The binder covers a largely helical surface of the target, a radical SAM C-terminal extension domain-containing protein from Candidatus Epulonipiscium sp. Hydrophobic patches lie beside charged residues there, and the site extends to the target's C-terminal tail. Every structure and binding effect described here is predicted by computation, not measured.

Target sequence: MQKIQRGHGLGEFIDAVLRLKKYNIEICTHLILNLPWDDMTDVVENAKVLSALGINQVKLHALYIVKDTMMADWYQKQLFQIISKEEYIERVVEFLEHLHPDVVVQRLIGRAPEKNTLFTNWQTGWWKIRDAIEHTLEERESYQGKKCSYLNGSAVQKFL

Starting binder, 64 residues in three helices: MKISEKDFKELVKAVNAIEKHQGKKWSPEEKVELGLAIAIVFFGVKDKKELKKLAKRFLKVFKQ

Predicted structure:
């Protein structure tokens, strides 16, 4: 969903986003921060890309697994694991800290379907997870954009 | 995962298109940072050696 086909159509995607922005059309992006193949690096780098693209709004949600799907089969065979609720909260906090403050975060976690699912929101109400994220930010005296440096090039130094 | 010549050219084009849309000149280092971010997110480049090579390739191109 978020990792589009390993770069296939990157040019078309960028052109579409920039064309929409040229016509002043607002763009909302949906993100799943606990995809099995993603890590914290993906989370942080995604925040940079969305900020640089000037995406207007973001809606975050956790992966849920519907019965009778290929994903359900893989999950039941333990071919991947879902990170803990606590790590999801950490990923959302890191994402927000690196996200440009002008990007509107419409939600921190989505309501997931209850019927026919093998996994949804760690069997926890979405509002409890939302509240935990907000509490973590308050406890750390942190906020959206606290670590957003607007692509000042500093991260590239460790590769040069 | 290694980046092909075609994919590298796509990344360069993407960074330059975004810079142009923003309407201001970015430093070569800023353009490299975005290029690496896109490579990680869209191409799944995670190997540190490959990222170092990619960063140097981007820098060479963006410094002209």
């Amino acid at each position: 969903m978020q990792k589009i086909q390993r770069g296939h159509g990157l040019g078309e995607f960028i052109d579409a986003v920039l064309r929409l922005k040229k016509y002043n059309i607002e763009i909302c992006t949906h993100l799943i921060l606990n995809l099995p193949w993603d890590d914290m690096t993906d989370v942080v780098e995604n925040a940079k890309v969305l900020s640089a693209l000037g995406i207007n709004q973001v809606k975050l949600h956790a992966l849920y697994i519907v019965k009778d799907t290929m994903m359900a089969d893989w999950y039941q065979k333990q071919l991947f694991q879902i990170i803990s609720k606590e790590e999801y909260i950490e990923r959302v906090v890191e994402f927000l800290e690196h996200l440009h403050p002008d990007v509107v975060v419409q939600r921190l976690i989505g309501r997931a379907p209850e019927k026919n699912t093998l996994f949804t929101n760690w069997q926890t109400g979405w509002w409890k997870i939302r509240d935990a994220i907000e509490h973590t930010l308050e406890e750390r005296e942190s906020y959206q954009g606290k670590k957003c440096s607007y692509l000042n090039g500093s991260a590239v130094q460790k590769f040069l | 995962m290694k980046i092909s010549e075609k994919d590298f050219k796509e990344l360069v084009k993407a960074v330059n298109a975004i810079e142009k849309h923003q309407g201001k000149k970015w430093s070569p280092e800023e353009k490299v940072e975005l290029g690496l971010a896109i490579a990680i997110v869209f191409f799944g480049v995670k190997d540190k050696k490959e990222l170092k090579k990619l960063a140097k390739r981007f820098l060479k191109v963006f410094k002209q």

Each step mutates the template, meaning the best design so far, and is compared with it. Binder residues go by position, while labels such as L10 always belong to the target.

What do A to Y at position 14 and V to N at position 41 do to the interaction? The alanine touches L10, and the valine E45 and N46. They are predicted to loosen it greatly. The tyrosine shifts to G11 and I14, while the asparagine hydrogen-bonds to N46 and loses E45. Those new bonds apparently cannot repay the disturbed packing, though either mutation could be responsible.

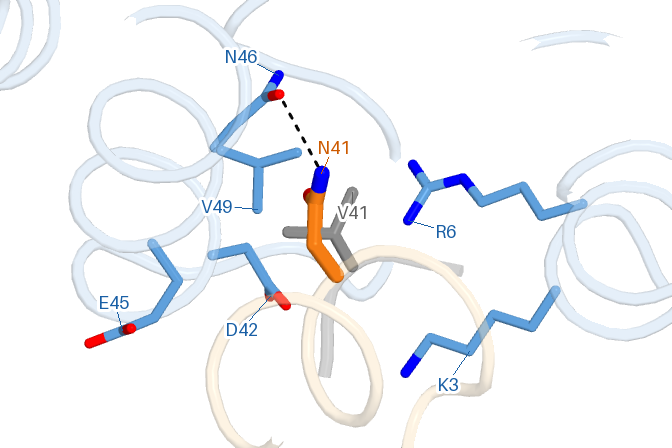
V to N at position 41 near R6, E45 and N46, with the old side chain gray, the new one orange and target residues blue. Here and below, any dashes link polar atoms that lie close in one sampled model; the discussion ignores those that don't recur across predictions.

Is a variant with E to P at position 29 and A to E at position 37 a weaker or stronger partner? The glutamate grazes G153 and V156, and the alanine rests against E45. Much weaker, the prediction suggests, with no reliable placement on the target. Proline may distort helix 2, and the new glutamate may repel E45.

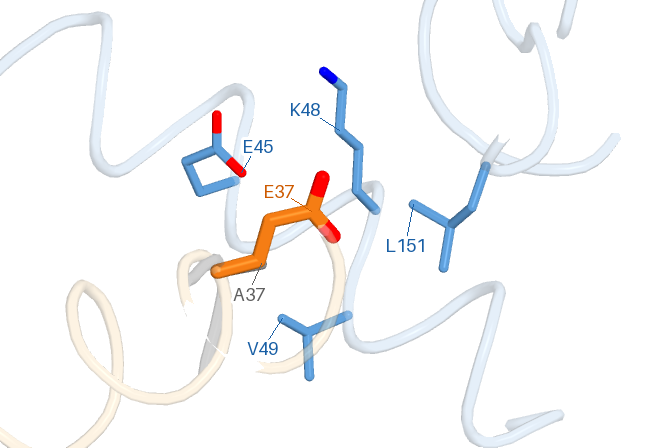
A to E at position 37, with E45, K48 and V49.

Does I to K at position 18 help, hurt or do neither? The isoleucine sits among I14, A52 and L53. It hurts the predicted binding badly, leaving no convincing complex. This hydrophobic patch probably cannot accommodate a charge.

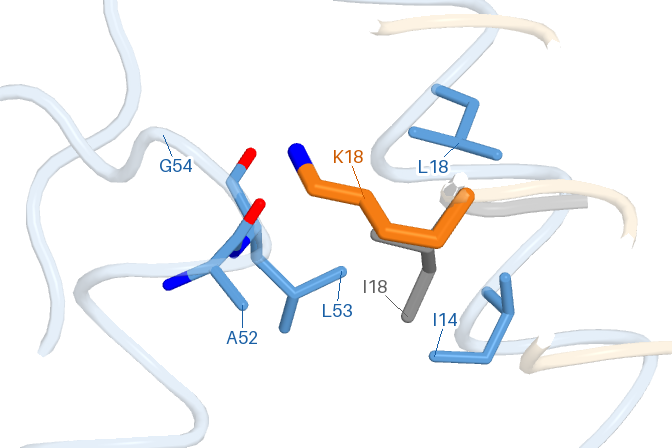
I to K at position 18, overlaid on the template's pose near I14, A52 and L53.

What verdict would you give E to D at position 29 with V to K at position 41? The glutamate skims G153 and V156, and the valine meets E45 and N46. Unfavourable; predicted binding goes down. The aspartate touches G153, and the lysine keeps N46 but forms no salt bridge with the nearby acids. Losing the valine's compact fit may be the cost.

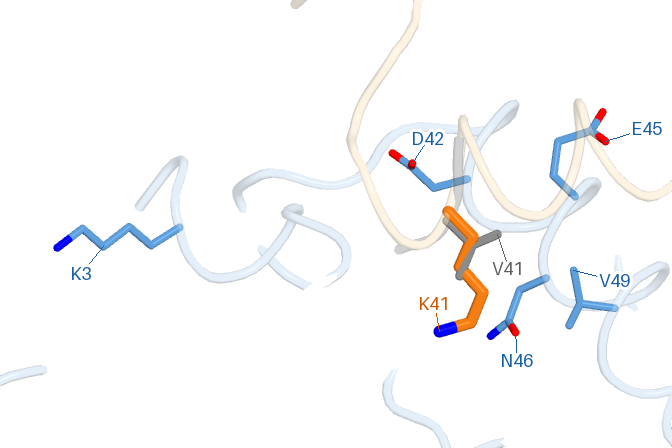
V to K at position 41, with D42, E45 and N46.

Up, down or flat: binding after E to F at position 30 and F to Y at position 42? The glutamate contacts L151 and N152, and the phenylalanine I4, L10 and F13. Down, as modelled. The new phenylalanine meets Y150 and L151, while the tyrosine keeps L10 and F13 and bonds backbone to backbone with G7. The glutamate at 33 loses its bond to G153 and nears the like-charged E45, which may explain the drop.

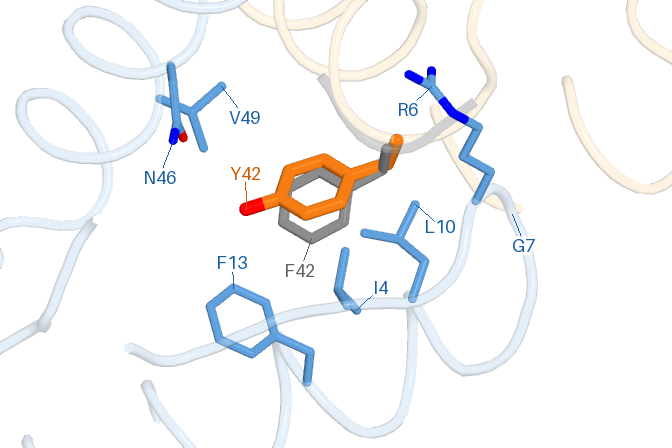
F to Y at position 42, with G7, L10 and F13.

What does L to I at position 51 do to the interaction? The leucine leans on F159. Nothing notable; the predicted interaction holds. Isoleucine reaches the same ring, so either shape seems acceptable. The starting design remains the template.

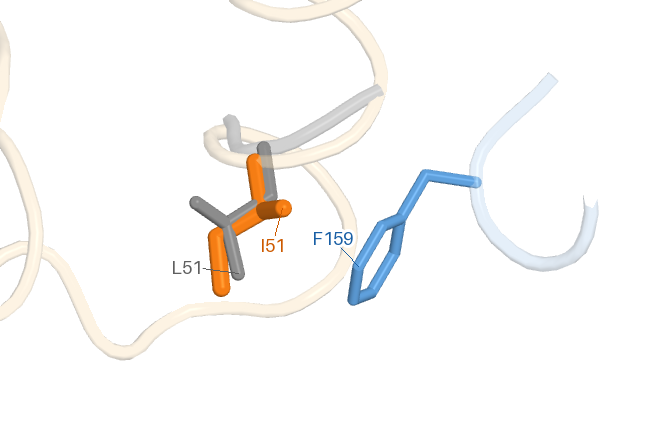
L to I at position 51, beside F159.

Do A to Y at position 37 and V to Y at position 41 make a weaker or stronger partner? Both old residues touch E45, and the valine also touches N46. Far weaker, it appears from the prediction, which finds no dependable binding arrangement. Two large rings probably crowd the place where helix 2 lies close to the target.

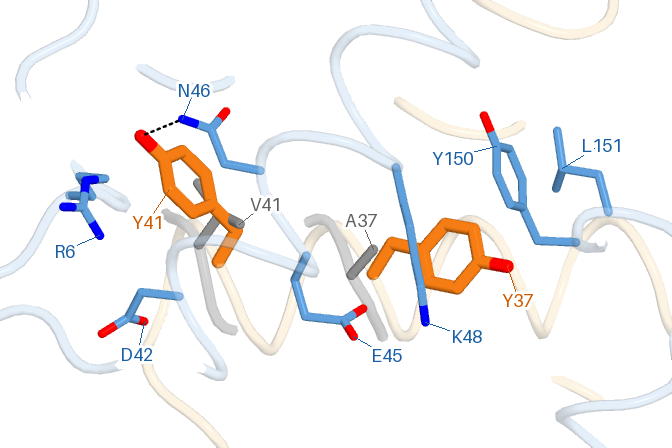
V to Y at position 41 and A to Y at position 37, with E45, N46 and K48.

How would you rate I to L at position 38 with K to S at position 52? The isoleucine contacts L10, and the lysine lies against F159. The pair helps predicted binding and becomes the template. Leucine reaches V49, serine hydrogen-bonds to the backbone of F159, and the glutamate at 33 gains a bond to S149. Better packing and added hydrogen bonds may both contribute.

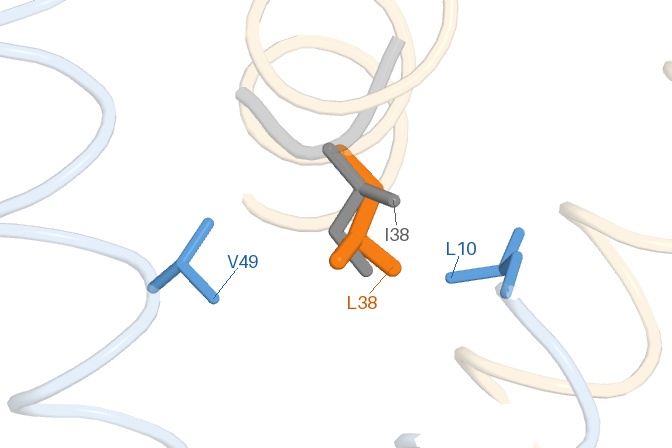
I to L at position 38, with L10 and V49.

What is your verdict on S to M at position 52? The serine bonds to the backbone of F159. Unfavourable; computed binding falls. Methionine touches F159 but cannot supply that hydrogen bond, which suggests the hydroxyl is worth more here than hydrophobic bulk.

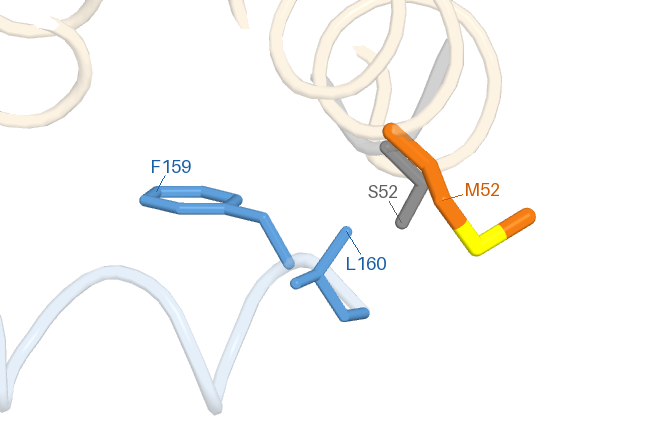
S to M at position 52, with F159 and L160.

Is binding up, down or flat after E to R at position 30? The glutamate touches L151 and N152. Up, by prediction, and the arginine joins the template. It keeps L151 and hydrogen-bonds to the backbone of Y150. This loop's backbone probably welcomes a donor, which glutamate lacks.

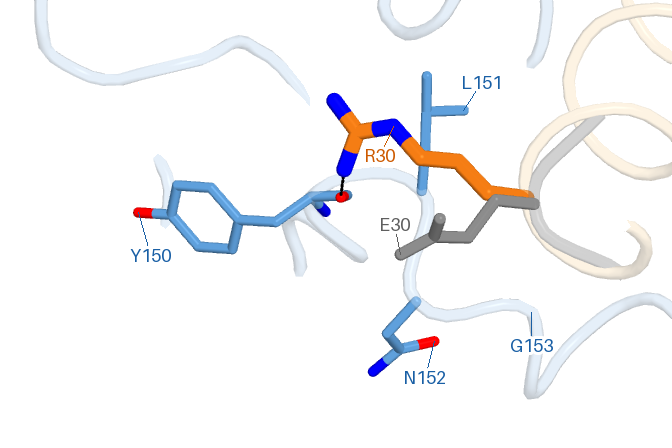
E to R at position 30, with Y150, L151 and N152.

How do L to V at position 38 and G to P at position 44 affect the interaction? The leucine meets V49, and the glycine brushes R6. They loosen it sharply in the model, and the binder finds no settled position. Valine may be too short, or proline may strain the loop after helix 2.

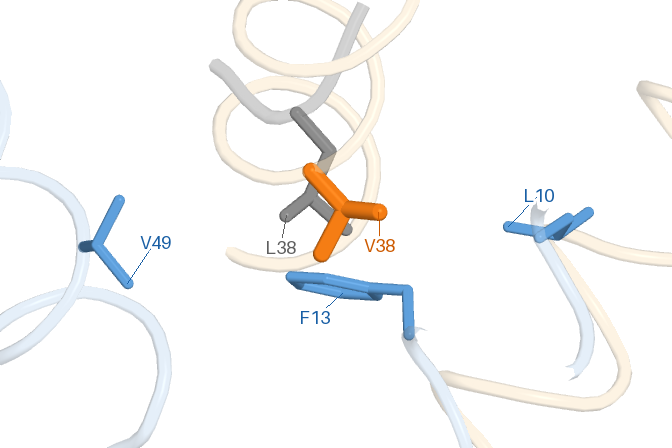
L to V at position 38, with L10, F13 and V49.

Weaker or stronger with E to K at position 10 and L to P at position 36? The glutamate touches L10 and bonds to the backbone of G11, while the leucine contacts F159. Much weaker is the prediction, with no trustworthy complex. Proline in the middle of helix 2 is a likely cause, though the charge reversal may also matter.

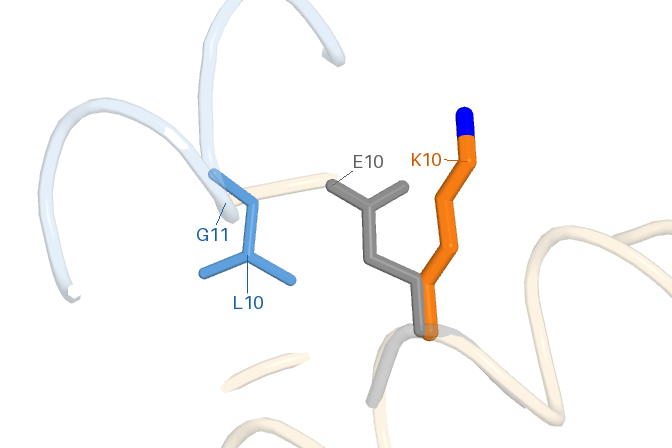
E to K at position 10, overlaid on the template's pose near L10 and G11.

Do I to V at position 40 and F to L at position 43 help, hurt or neither? The isoleucine touches T41 and E45, and the phenylalanine G7 and L10. They hurt predicted binding. Valine keeps both neighbours, but leucine makes no lasting contact, and the bonds from position 30 to Y150 and position 33 to S149 disappear. The ring may be needed to reach the target.

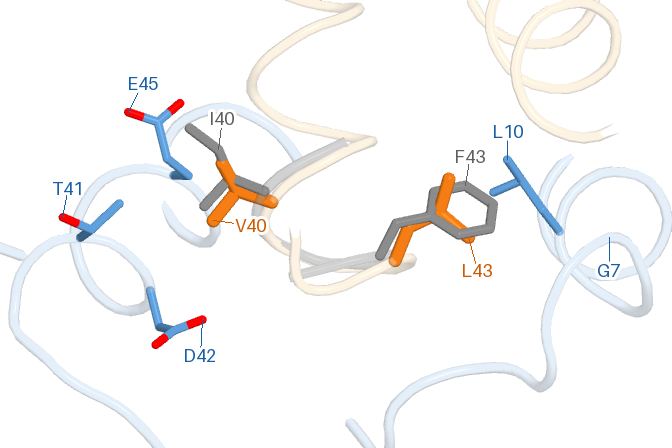
I to V at position 40 and F to L at position 43, with G7, L10, T41 and E45.

How would you judge E to M at position 33 with A to F at position 37? The glutamate forms a salt bridge with K48 and hydrogen bonds to S149, N152 and G153, while the alanine abuts E45. Very unfavourable; predicted binding drops and no credible complex emerges. Methionine cannot replace that polar network, and phenylalanine probably lacks room.

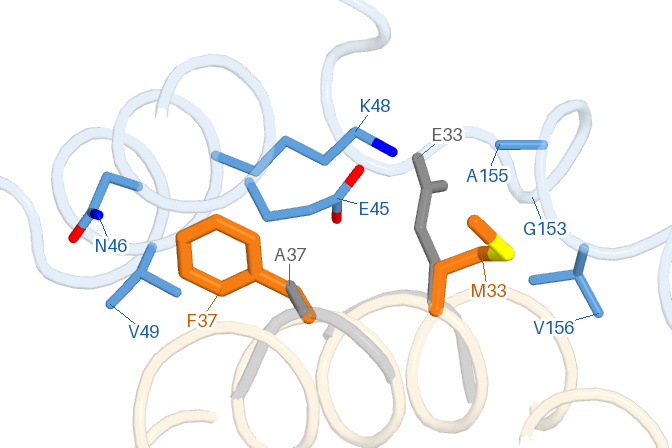
E to M at position 33 and A to F at position 37, overlaid on the template's pose near E45, K48 and G153.

Up, down or flat after Q to K at position 22 and R to S at position 30? The glutamine bonds to the backbone of A52, and the arginine to that of Y150. Up, as computed, so both enter the template. Lysine keeps the A52 bond, and serine bonds to the backbone of L151. The glutamate at 33 regains close contact with G153, hinting at a snugger fit, though neither mutation can be credited alone.

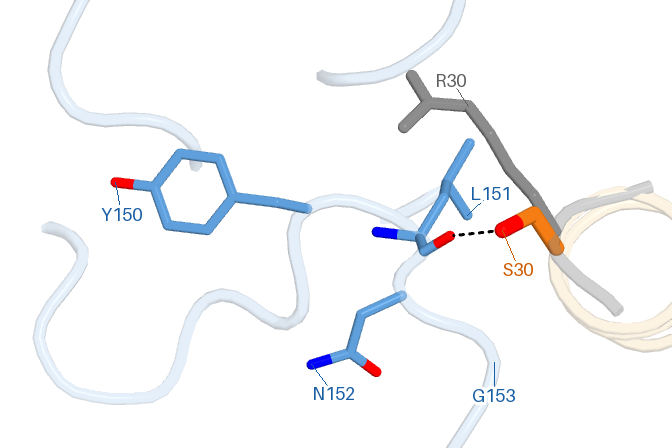
R to S at position 30, with Y150, L151 and G153.

What do A to E at position 17 and E to N at position 33 do to the interaction? The alanine just reaches L18, and the glutamate links K48 to the loop from S149 to G153. They loosen it greatly, by prediction. The new glutamate sits near the like-charged D15, and asparagine trades the whole network for contact with Y150 and a bond to its backbone. Both changes look costly.

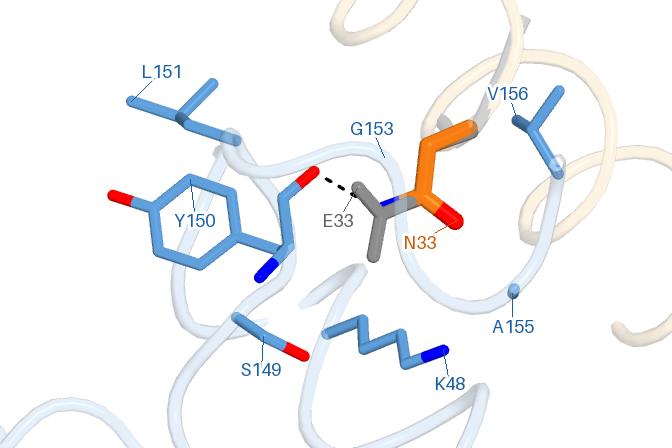
E to N at position 33, with K48, S149, Y150 and G153.

Do L to E at position 36 and I to L at position 40 give a weaker or stronger partner? The leucine contacts F159, while the isoleucine touches T41 and E45 and bonds to R6 through its backbone. Far weaker, the model indicates. Glutamate lets go of F159, the new leucine adds D42 but loses the R6 bond, and position 32 leaves V156. A charge probably spoils the hydrophobic contact with the tail.

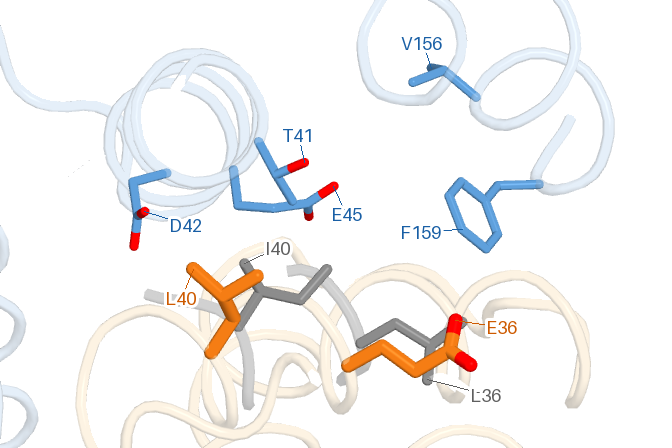
I to L at position 40 and L to E at position 36, with T41, E45 and F159.

The best design is predicted to bind far better than the start, with a confidently modelled interface. It carries Q to K at position 22, E to S at position 30, I to L at position 38 and K to S at position 52.

Its sequence: MKISEKDFKELVKAVNAIEKHKGKKWSPESKVELGLALAIVFFGVKDKKELSKLAKRFLKVFKQ

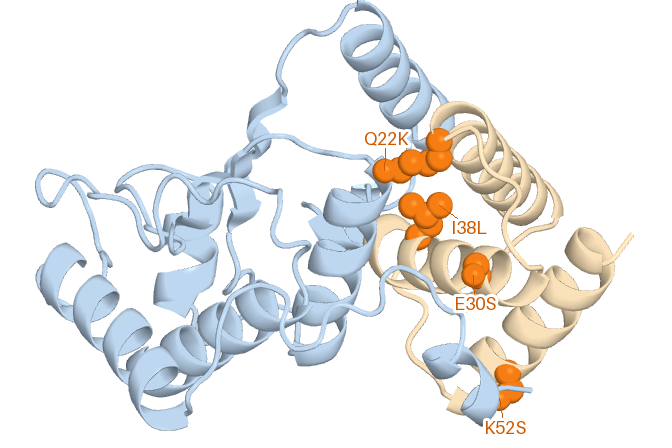
The final complex, with the target pale blue, the binder pale orange and side chains changed from the start as orange spheres.

The predictions favor an intact helix 2 at the centre of the interface. It carries glutamate at 33 for K48 and the neighbouring loop, and compact alanine at 37 and valine at 41 against E45. Hydrophobic side chains suit the surrounding patches: isoleucine at 18 for I14 and L53, leucine at 38 for V49, phenylalanines at 42 and 43 for L10, and leucine at 36 with leucine or isoleucine at 51 for F159. At the edges, they favor donors that reach the target's backbone, such as serine or arginine at 30 and serine at 52.

They argue against charges on the hydrophobic patches, bulky rings at 37 and 41, loss of the glutamate at 33, and proline in or just after helix 2. Most of these preferences come from paired mutations, so they are less certain than those tested singly at positions 18, 30, 51 and 52.